# Substitutions in a nanobody against a RapH N-terminal domain-containing protein

The starting design is a 113-residue nanobody (VHH) modelled against a largely helical patch of the RapH N-terminal domain-containing protein from Bacillus altitudinis. All structures here are predictions, and every verdict on binding comes from a computed assessment of the interface, with nothing measured.

Target sequence: MASIPSPVVAIKINEWYKHIKRFNVKEAQKLREEVRKEINVMEEDEQAVLYFQLMEFRHQLMTDYVQPSKEPLEKSDYLKAIEGQGKKMSAIILF

Starting nanobody: DVQLQASGGGSVQAGGSLRLSCVASQNISSFRSVGWYRQVPGSQRERVALIIKGLTMYAGSVEGRFTISRDNAKNSIYLQMNNLKPEDSAVYYCRAFDGKSYWGQGTQVTVSS

Predicted structure:
Amino acid sequence: MASIPSPVVAIKINEWYKHIKRFNVKEAQKLREEVRKEINVMEEDEQAVLYFQLMEFRHQLMTDYVQPSKEPLEKSDYLKAIEGQGKKMSAIILF
Amino acid sequence: DVQLQASGGGSVQAGGSLRLSCVASQNISSFRSVGWYRQVPGSQRERVALIIKGLTMYAGSVEGRFTISRDNAKNSIYLQMNNLKPEDSAVYYCRAFDGKSYWGQGTQVTVSS
């Protein structure tokens, strides 16, 4: 079974984040779709999975900001999952 | 060696539900991750659902429809599959990982239109 090394996916998540921060919506969406496919064939790495889930949340915040009329992110499940891990995720991601 | 016994497959109509079970020969809480994979003849196995250190992850094609869970007391891993579609037809394999992969024997899921 072939797998993608987790650092390769993490680098692509970094590029995705770069476009999120700059509100490059089209490029961010393109990279999001690529990462969503690659994460399923990536070697297992809990930190990369956490990083991916944080970036999904950040992507949703970007889209909510530029299109306020869209339905907002469901706060219950997604936010609860990452808020409990926020300190660890921030430390991992910023390094 | 760890042994995994998969069960719960069968034939259902589109829109139906199935629950797959996987019983391990040793404590599943000792594994780094547990998951479900599926394979259609002629294709490679694809990851469907994963639990890794309390985090869950799903393939995009099943997100919102499938739920992975585990029961440490019964040493079991489950896959609840709702709103099944013909493209979900495959042999489903459970997997436990601790640095080495251990696979169940597979259970066939067939979804008819």

Residues are numbered sequentially along each chain, without an antibody numbering scheme.

The nanobody sits across an acidic target loop and the helices on either side. Target Glu44, in that loop, forms salt bridges with binder Arg47 and Arg95, takes a hydrogen bond from binder Ser33, and touches binder Leu50 and Ile52. The rest of CDR2 reaches target Ile39, Glu46, Val49, Leu50 and Gln53. From the framework, Tyr37, Arg45 and Trp103 meet target Met1, and Glu63 pairs with target Arg36.

Each mutant is compared with the parent, meaning the leading design at that point. Substitutions always refer to the binder.

## p.Leu55Ala

With p.Leu55Ala in CDR2, computed binding is about unchanged. Leucine lies against target Val49 and Leu50, and the much smaller alanine still reaches both, which suggests that the extra carbons add little in this pose. Elsewhere, binder Tyr37 leaves target Met1, and binder Glu63 comes near the like-charged target Glu56. The starting design remains the parent.

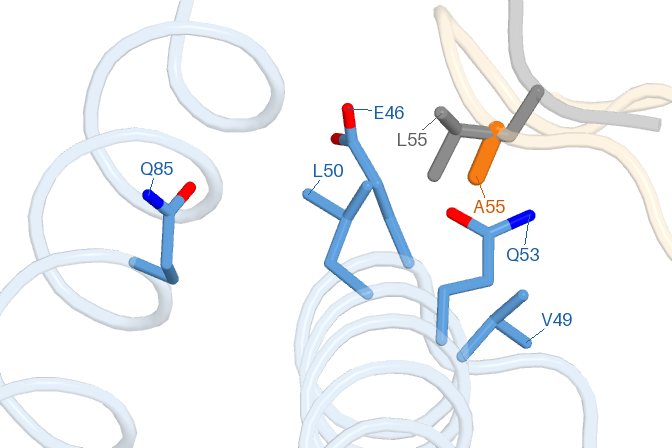
p.Leu55Ala near target Val49, Leu50 and Gln53, with the old side chain in gray, the new one in orange and target residues in blue, as in all the close-ups. In every panel, a dashed line is a polar contact in that particular model; only those that persist from model to model count as bonds in the text.

## p.Lys53Leu

Computed binding goes up with p.Lys53Leu, also in CDR2. The lysine touches target Glu46 without forming a salt bridge. Leucine keeps that contact, adds target Val49 and Leu50, and makes a backbone hydrogen bond to target Gln53. A nonpolar side chain probably suits this hydrophobic stretch of helix better than an unpaired charge does.

The nanobody also resettles, so the gain may be partly indirect. Binder Arg32 now pairs with target Glu46, binder Met57 meets target Asn40, and binder Leu55 trades target Leu50 for Phe52. Binder Thr56 loses its hydrogen bond to target Gln53, and binder Tyr37 leaves target Met1. This mutant becomes the parent.

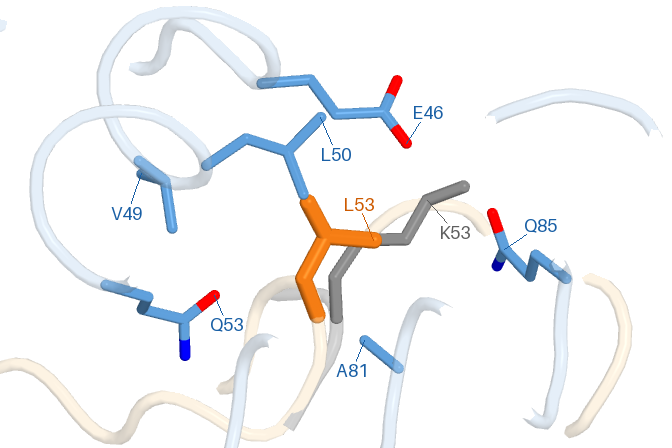
p.Lys53Leu beside target Glu46, Val49, Leu50 and Gln53, with the old binder laid onto the new pose.

## p.Leu50Ser

p.Leu50Ser sends computed binding sharply down. In the parent, this leucine at the start of CDR2 rests against target Glu44. The mutant cannot be placed reliably on the target, so it has no contacts to compare. Serine is small and polar, and may fail to shield the glutamate or to support the neighboring CDR2 residues. Binder Leu50 stays.

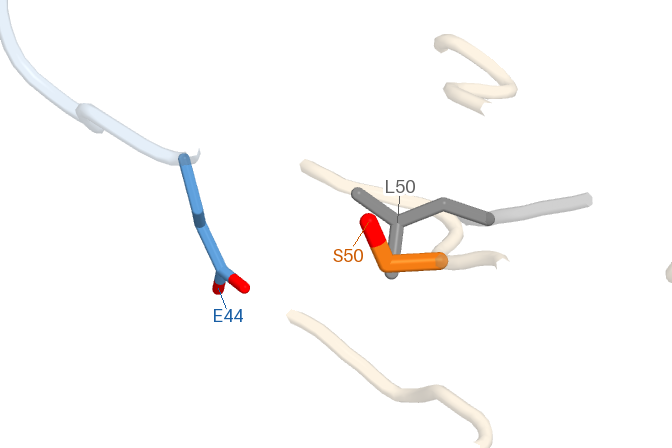
p.Leu50Ser next to target Glu44.

## p.Ile52His

For p.Ile52His, computed binding goes down by a large margin. The CDR2 isoleucine fits among target Glu44, Glu46 and Val49, whereas the histidine mutant has no dependable docked arrangement. Histidine might seem a reasonable partner for glutamates, but it is mostly uncharged at neutral pH, and its flat, polar ring is probably a poor match for this space. The substitution is dropped.

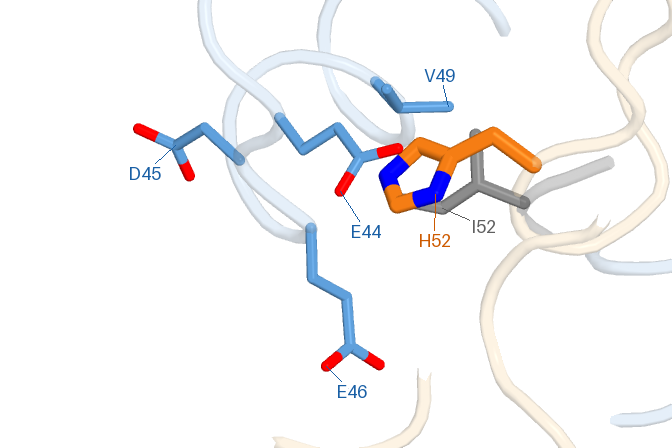
p.Ile52His among target Glu44, Asp45, Glu46 and Val49.

## p.Leu55Gln

p.Leu55Gln takes computed binding down. In the current pose, leucine touches a hydrophobic cluster of target Ile39, Val49 and Phe52. Glutamine retains Val49 and Phe52 but loses Ile39, and brings a polar amide to that surface. Alanine was tolerated here, though in the earlier pose, so polarity may matter more than size. The parent keeps Leu55.

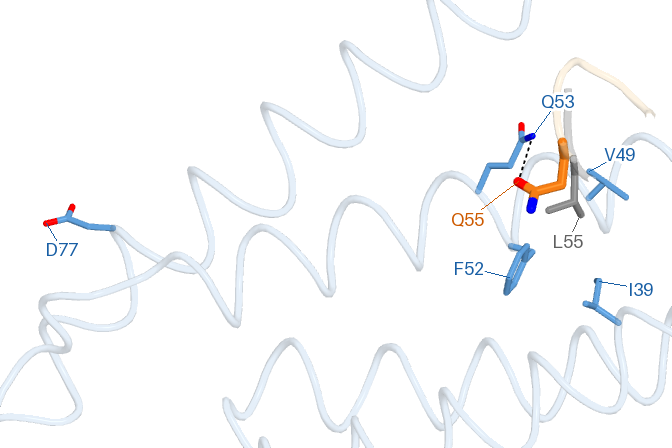
p.Leu55Gln near target Ile39, Val49 and Phe52.

## p.Leu53Pro

Computed binding goes down steeply with p.Leu53Pro. The parent's leucine contacts target Glu46, Val49 and Leu50 while its backbone bonds to target Gln53. With proline, the model of the complex is too uncertain to read. Proline restricts the backbone, lacks an amide hydrogen and has a short reach, any of which could upset this CDR2 turn. It is not carried forward.

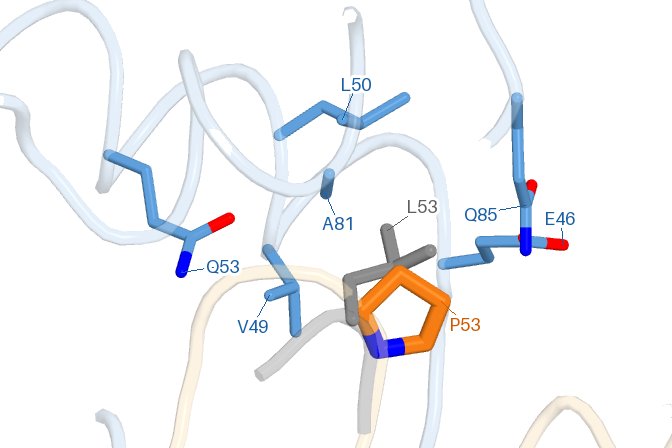
p.Leu53Pro laid onto the earlier design's pose, beside target Glu46, Val49, Leu50 and Gln53.

## p.Leu53Tyr

With p.Leu53Tyr, computed binding goes a long way down. Leucine's fit against target Glu46, Val49 and Leu50 gives way to a complex that cannot be modelled with confidence. The rigid ring may be too bulky beside the helix, or its hydroxyl may lack a partner, and this mutant cannot separate the two explanations. The parent is unchanged.

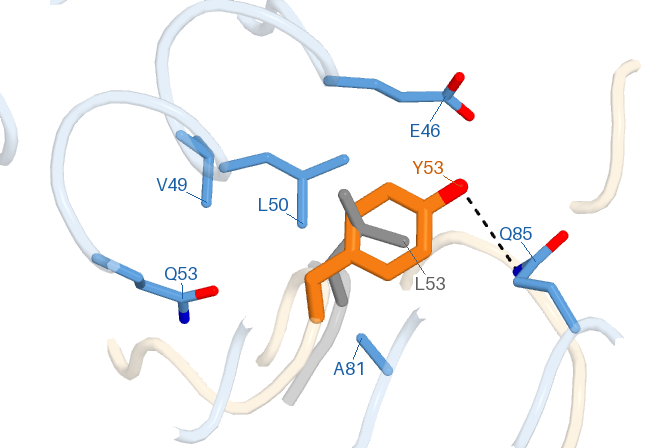
p.Leu53Tyr with target Glu46, Val49, Leu50 and Gln53 nearby.

## p.Gly54Arg

p.Gly54Arg moves computed binding down. The CDR2 glycine only grazes target Gln53, while arginine reaches out to touch target Asp77 and form a salt bridge with it. Meanwhile, binder Ile52 loses contact with target Glu44.

A new ion pair need not be a net gain, especially at an exposed edge where water competes for both charges. The turn may also rely on backbone angles that glycine adopts most easily. Gly54 is retained.

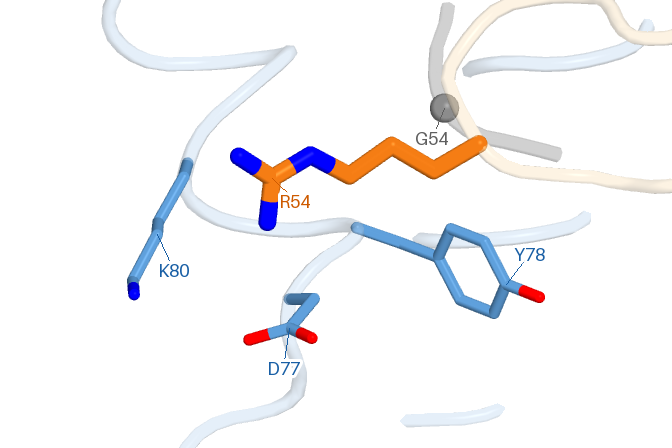
p.Gly54Arg near target Asp77, Tyr78 and Lys80.

## p.Met57Tyr

Computed binding goes far down for p.Met57Tyr. The parent's methionine, late in CDR2, lies against target Asn40, and the tyrosine mutant yields no trustworthy placement. Methionine is slender and flexible, so it may follow the target's surface in a way that a ring cannot. The substitution is set aside.

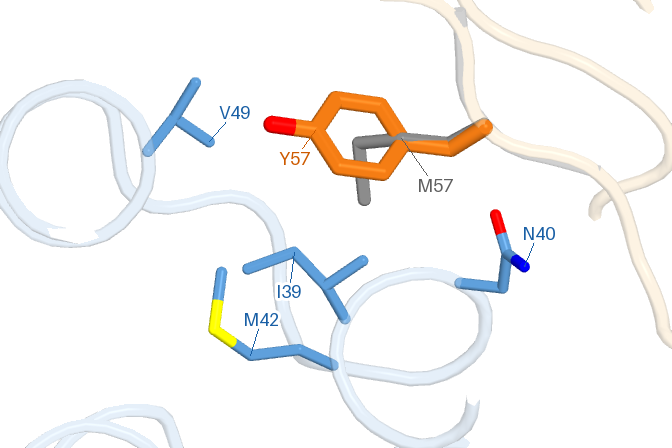
p.Met57Tyr laid onto the earlier design's pose, near target Ile39, Asn40 and Met42.

## p.Leu53Phe

p.Leu53Phe brings computed binding heavily down. Again, leucine's contacts with target Glu46, Val49 and Leu50 have no reliable counterpart in the mutant. Phenylalanine lacks tyrosine's hydroxyl, so that group alone cannot explain the earlier loss. Given the results for lysine, proline and both aromatics, the site appears to prefer a moderately sized, flexible aliphatic side chain. Leu53 stays.

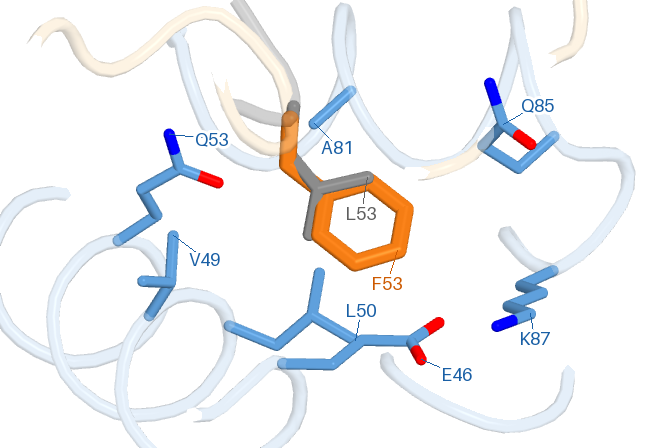
p.Leu53Phe beside target Glu46, Val49, Leu50 and Gln53.

## p.Ser33Lys

p.Ser33Lys in CDR1 leaves computed binding roughly level. Serine makes a hydrogen bond to target Glu44. Lysine forms a salt bridge with that residue, bonds to its backbone, and touches both it and target Glu46. Binder Tyr37 and Arg47 also gain polar contacts with Glu44, while binder Leu53 loses target Val49.

The richer contact network does not predict a tighter complex. Perhaps the cost of partly burying the lysine, together with the lost hydrophobic contact, cancels the gains. The parent keeps Ser33.

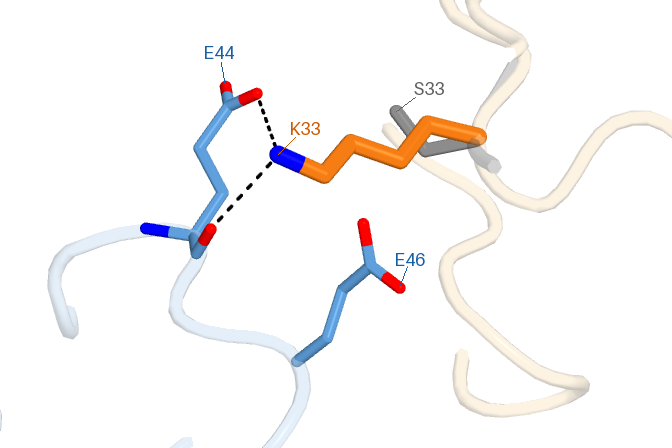
p.Ser33Lys with target Glu44 and Glu46.

## p.Ile52Val

Under p.Ile52Val, computed binding goes down severely. Valine is only one carbon smaller than the isoleucine that touches target Glu44, Glu46 and Val49, yet the mutant's position on the target becomes uncertain. The shorter side chain may leave a gap, although the contacts cannot explain so large a loss. Valine is not adopted.

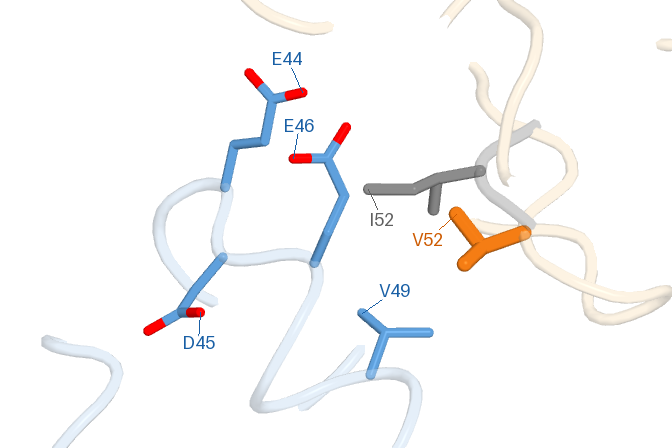
p.Ile52Val among target Glu44, Asp45, Glu46 and Val49.

## p.Ile52Leu

p.Ile52Leu sends computed binding up. Leucine keeps isoleucine's contacts with target Glu46 and Val49 and gives up the one with Glu44, so no added contact accounts for the gain. The two residues are isomers, with leucine branching one carbon farther from the backbone, and that shape may sit more comfortably against the helix. This mutant is the new parent, carrying Leu52 and Leu53.

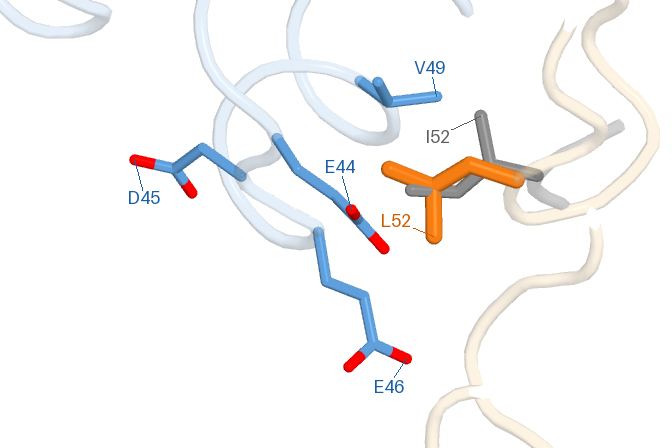
p.Ile52Leu surrounded by target Glu44, Asp45, Glu46 and Val49.

## p.Met57Thr

With p.Met57Thr, computed binding goes down dramatically. The methionine still lies against target Asn40 in the parent, but no credible pose emerges with threonine. Both a short, branched residue and a large aromatic one have now fared badly here, which points toward methionine's combination of reach and flexibility. Met57 remains.

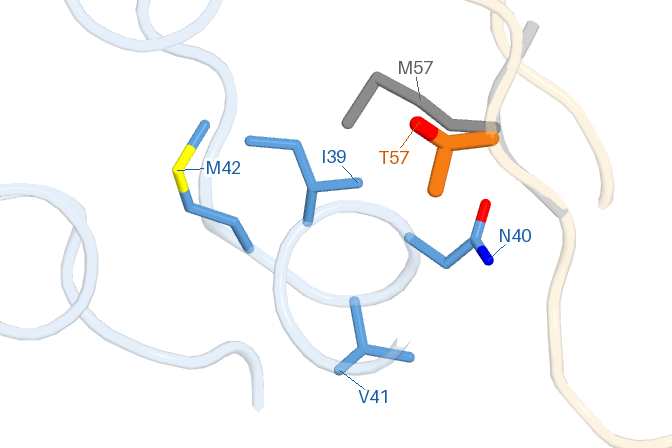
p.Met57Thr laid onto the earlier design's pose, near target Ile39, Asn40, Val41 and Met42.

## p.Phe97Arg

Computed binding goes up with p.Phe97Arg in CDR3. Phenylalanine hardly reaches target Glu44, whereas arginine forms a salt bridge with it, joining binder Arg95. Binder Arg32 also gains close contact with target Glu46.

A long, positive side chain suits this acidic loop. Unlike p.Ser33Lys, the substitution adds charge at a position that was doing little at the interface, which may be why it helps. Arg97 joins Leu52 and Leu53 in the parent.

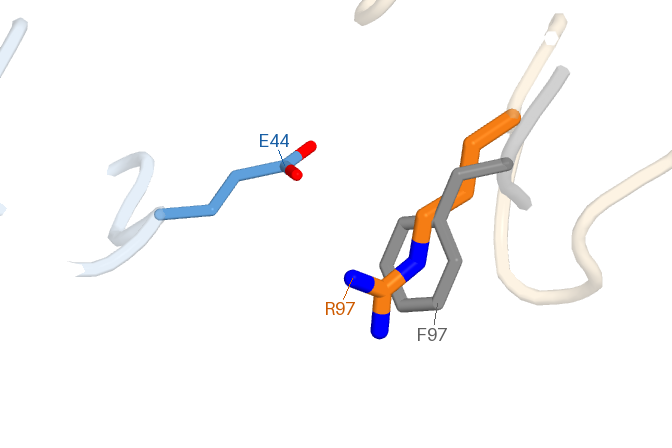
p.Phe97Arg next to target Glu44.

## p.Arg32Gly

p.Arg32Gly in CDR1 brings computed binding down. Arginine lies along target Glu46 and forms a salt bridge with it, while glycine merely brushes target Glu46 and Gln85. Binder Glu63 gains a hydrogen bond to target Asn40, apparently too little to compensate. The lost ion pair and side-chain contact are the likely cause, though glycine may also loosen the loop. Arg32 is kept.

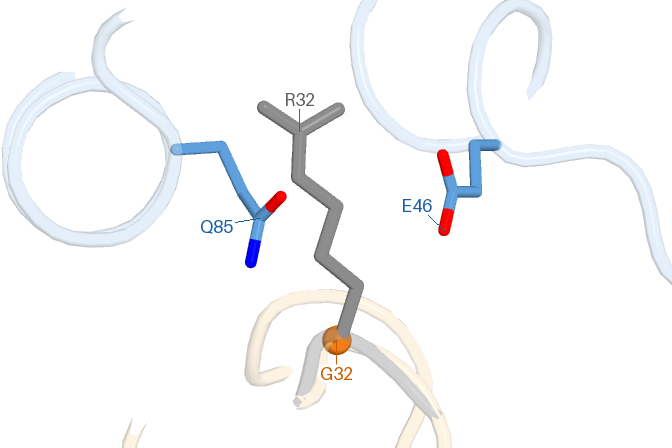
p.Arg32Gly near target Glu46 and Gln85, with the old binder laid onto the new pose.

## p.Leu52Val

For p.Leu52Val, computed binding goes down. Leucine touches target Glu46 and Val49, whereas valine keeps Val49 and swaps Glu46 for Glu44. Binder Glu63 again picks up a hydrogen bond to target Asn40.

This time valine gives an interpretable complex, possibly because Arg97 now helps hold it together. Still, it trails both isoleucine and leucine in their respective backgrounds, consistent with its being too short to fill the site. Leu52 stays.

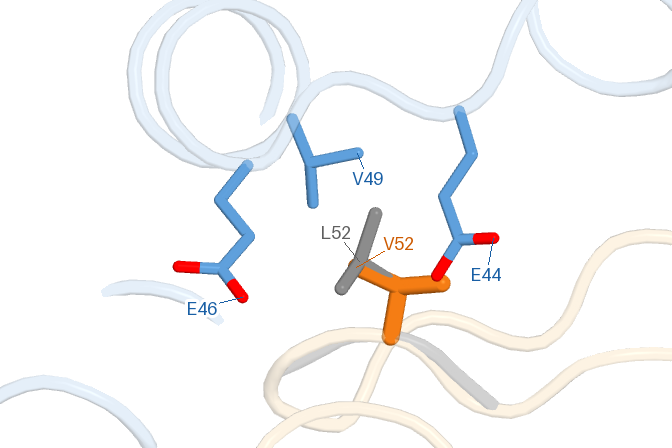
p.Leu52Val among target Glu44, Glu46 and Val49, with the old binder laid onto the new pose.

## p.Arg97Tyr

p.Arg97Tyr takes computed binding down. The salt bridge to target Glu44 disappears, and tyrosine makes only glancing contact, much as phenylalanine did. With both aromatics behind arginine, charge and reach seem to count for more than bulk here. The parent keeps Arg97.

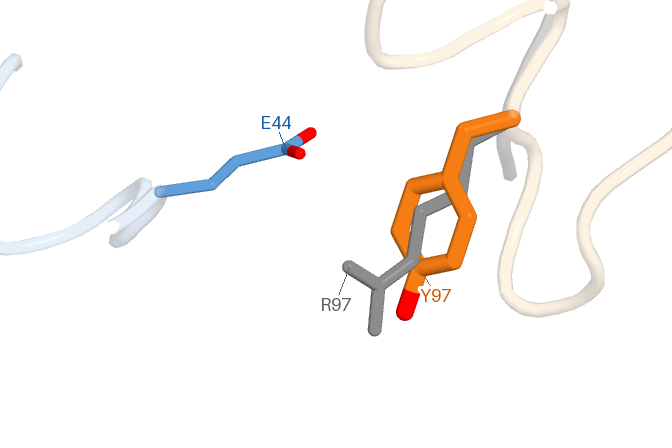
p.Arg97Tyr beside target Glu44.

## The resulting design and what the target wants

The best design overall carries p.Ile52Leu, p.Lys53Leu and p.Phe97Arg. Its computed binding is far above that of the starting design, and its interface is predicted with confidence.

Final nanobody: DVQLQASGGGSVQAGGSLRLSCVASQNISSFRSVGWYRQVPGSQRERVALILLGLTMYAGSVEGRFTISRDNAKNSIYLQMNNLKPEDSAVYYCRARDGKSYWGQGTQVTVSS

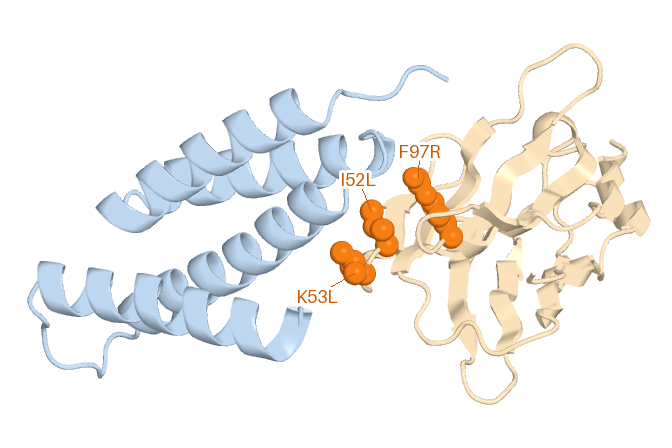
The whole final complex, with the target in pale blue, the binder in pale orange and the side chains that differ from the start as orange spheres.

The predictions favor well-placed positive charges around the target's glutamates. Target Glu44 pairs with binder Arg95 and Arg97, takes a hydrogen bond from binder Ser33, and lies against binder Leu50. Target Glu46 pairs with binder Arg32. Extra charge is not automatically useful, since lysine at binder position 33 makes no clear difference and arginine in place of binder Gly54 lowers computed binding.

Along the helices, the predictions favor aliphatic CDR2 side chains of the right shape. Binder Leu52 meets target Glu46 and Val49, binder Leu53 meets target Glu46 and Leu50, and binder Leu55 covers target Ile39, Val49 and Phe52. Binder Met57 rests against target Asn40. Hydrogen bonds from binder Leu53 to target Gln53, binder Tyr58 to target Asn40, and binder Arg47 to the backbone of target Asn40 and Met42 complete the interface, though their individual contributions are untested.

On the binder, the predictions argue against rings at positions 52, 53 and 57, short side chains at 50, 52 and 57, a polar amide at 55, and giving up the arginines at 32 and 97. What they favor is a closely fitted, leucine-rich CDR2 with arginines nearby to meet the target's acidic patch.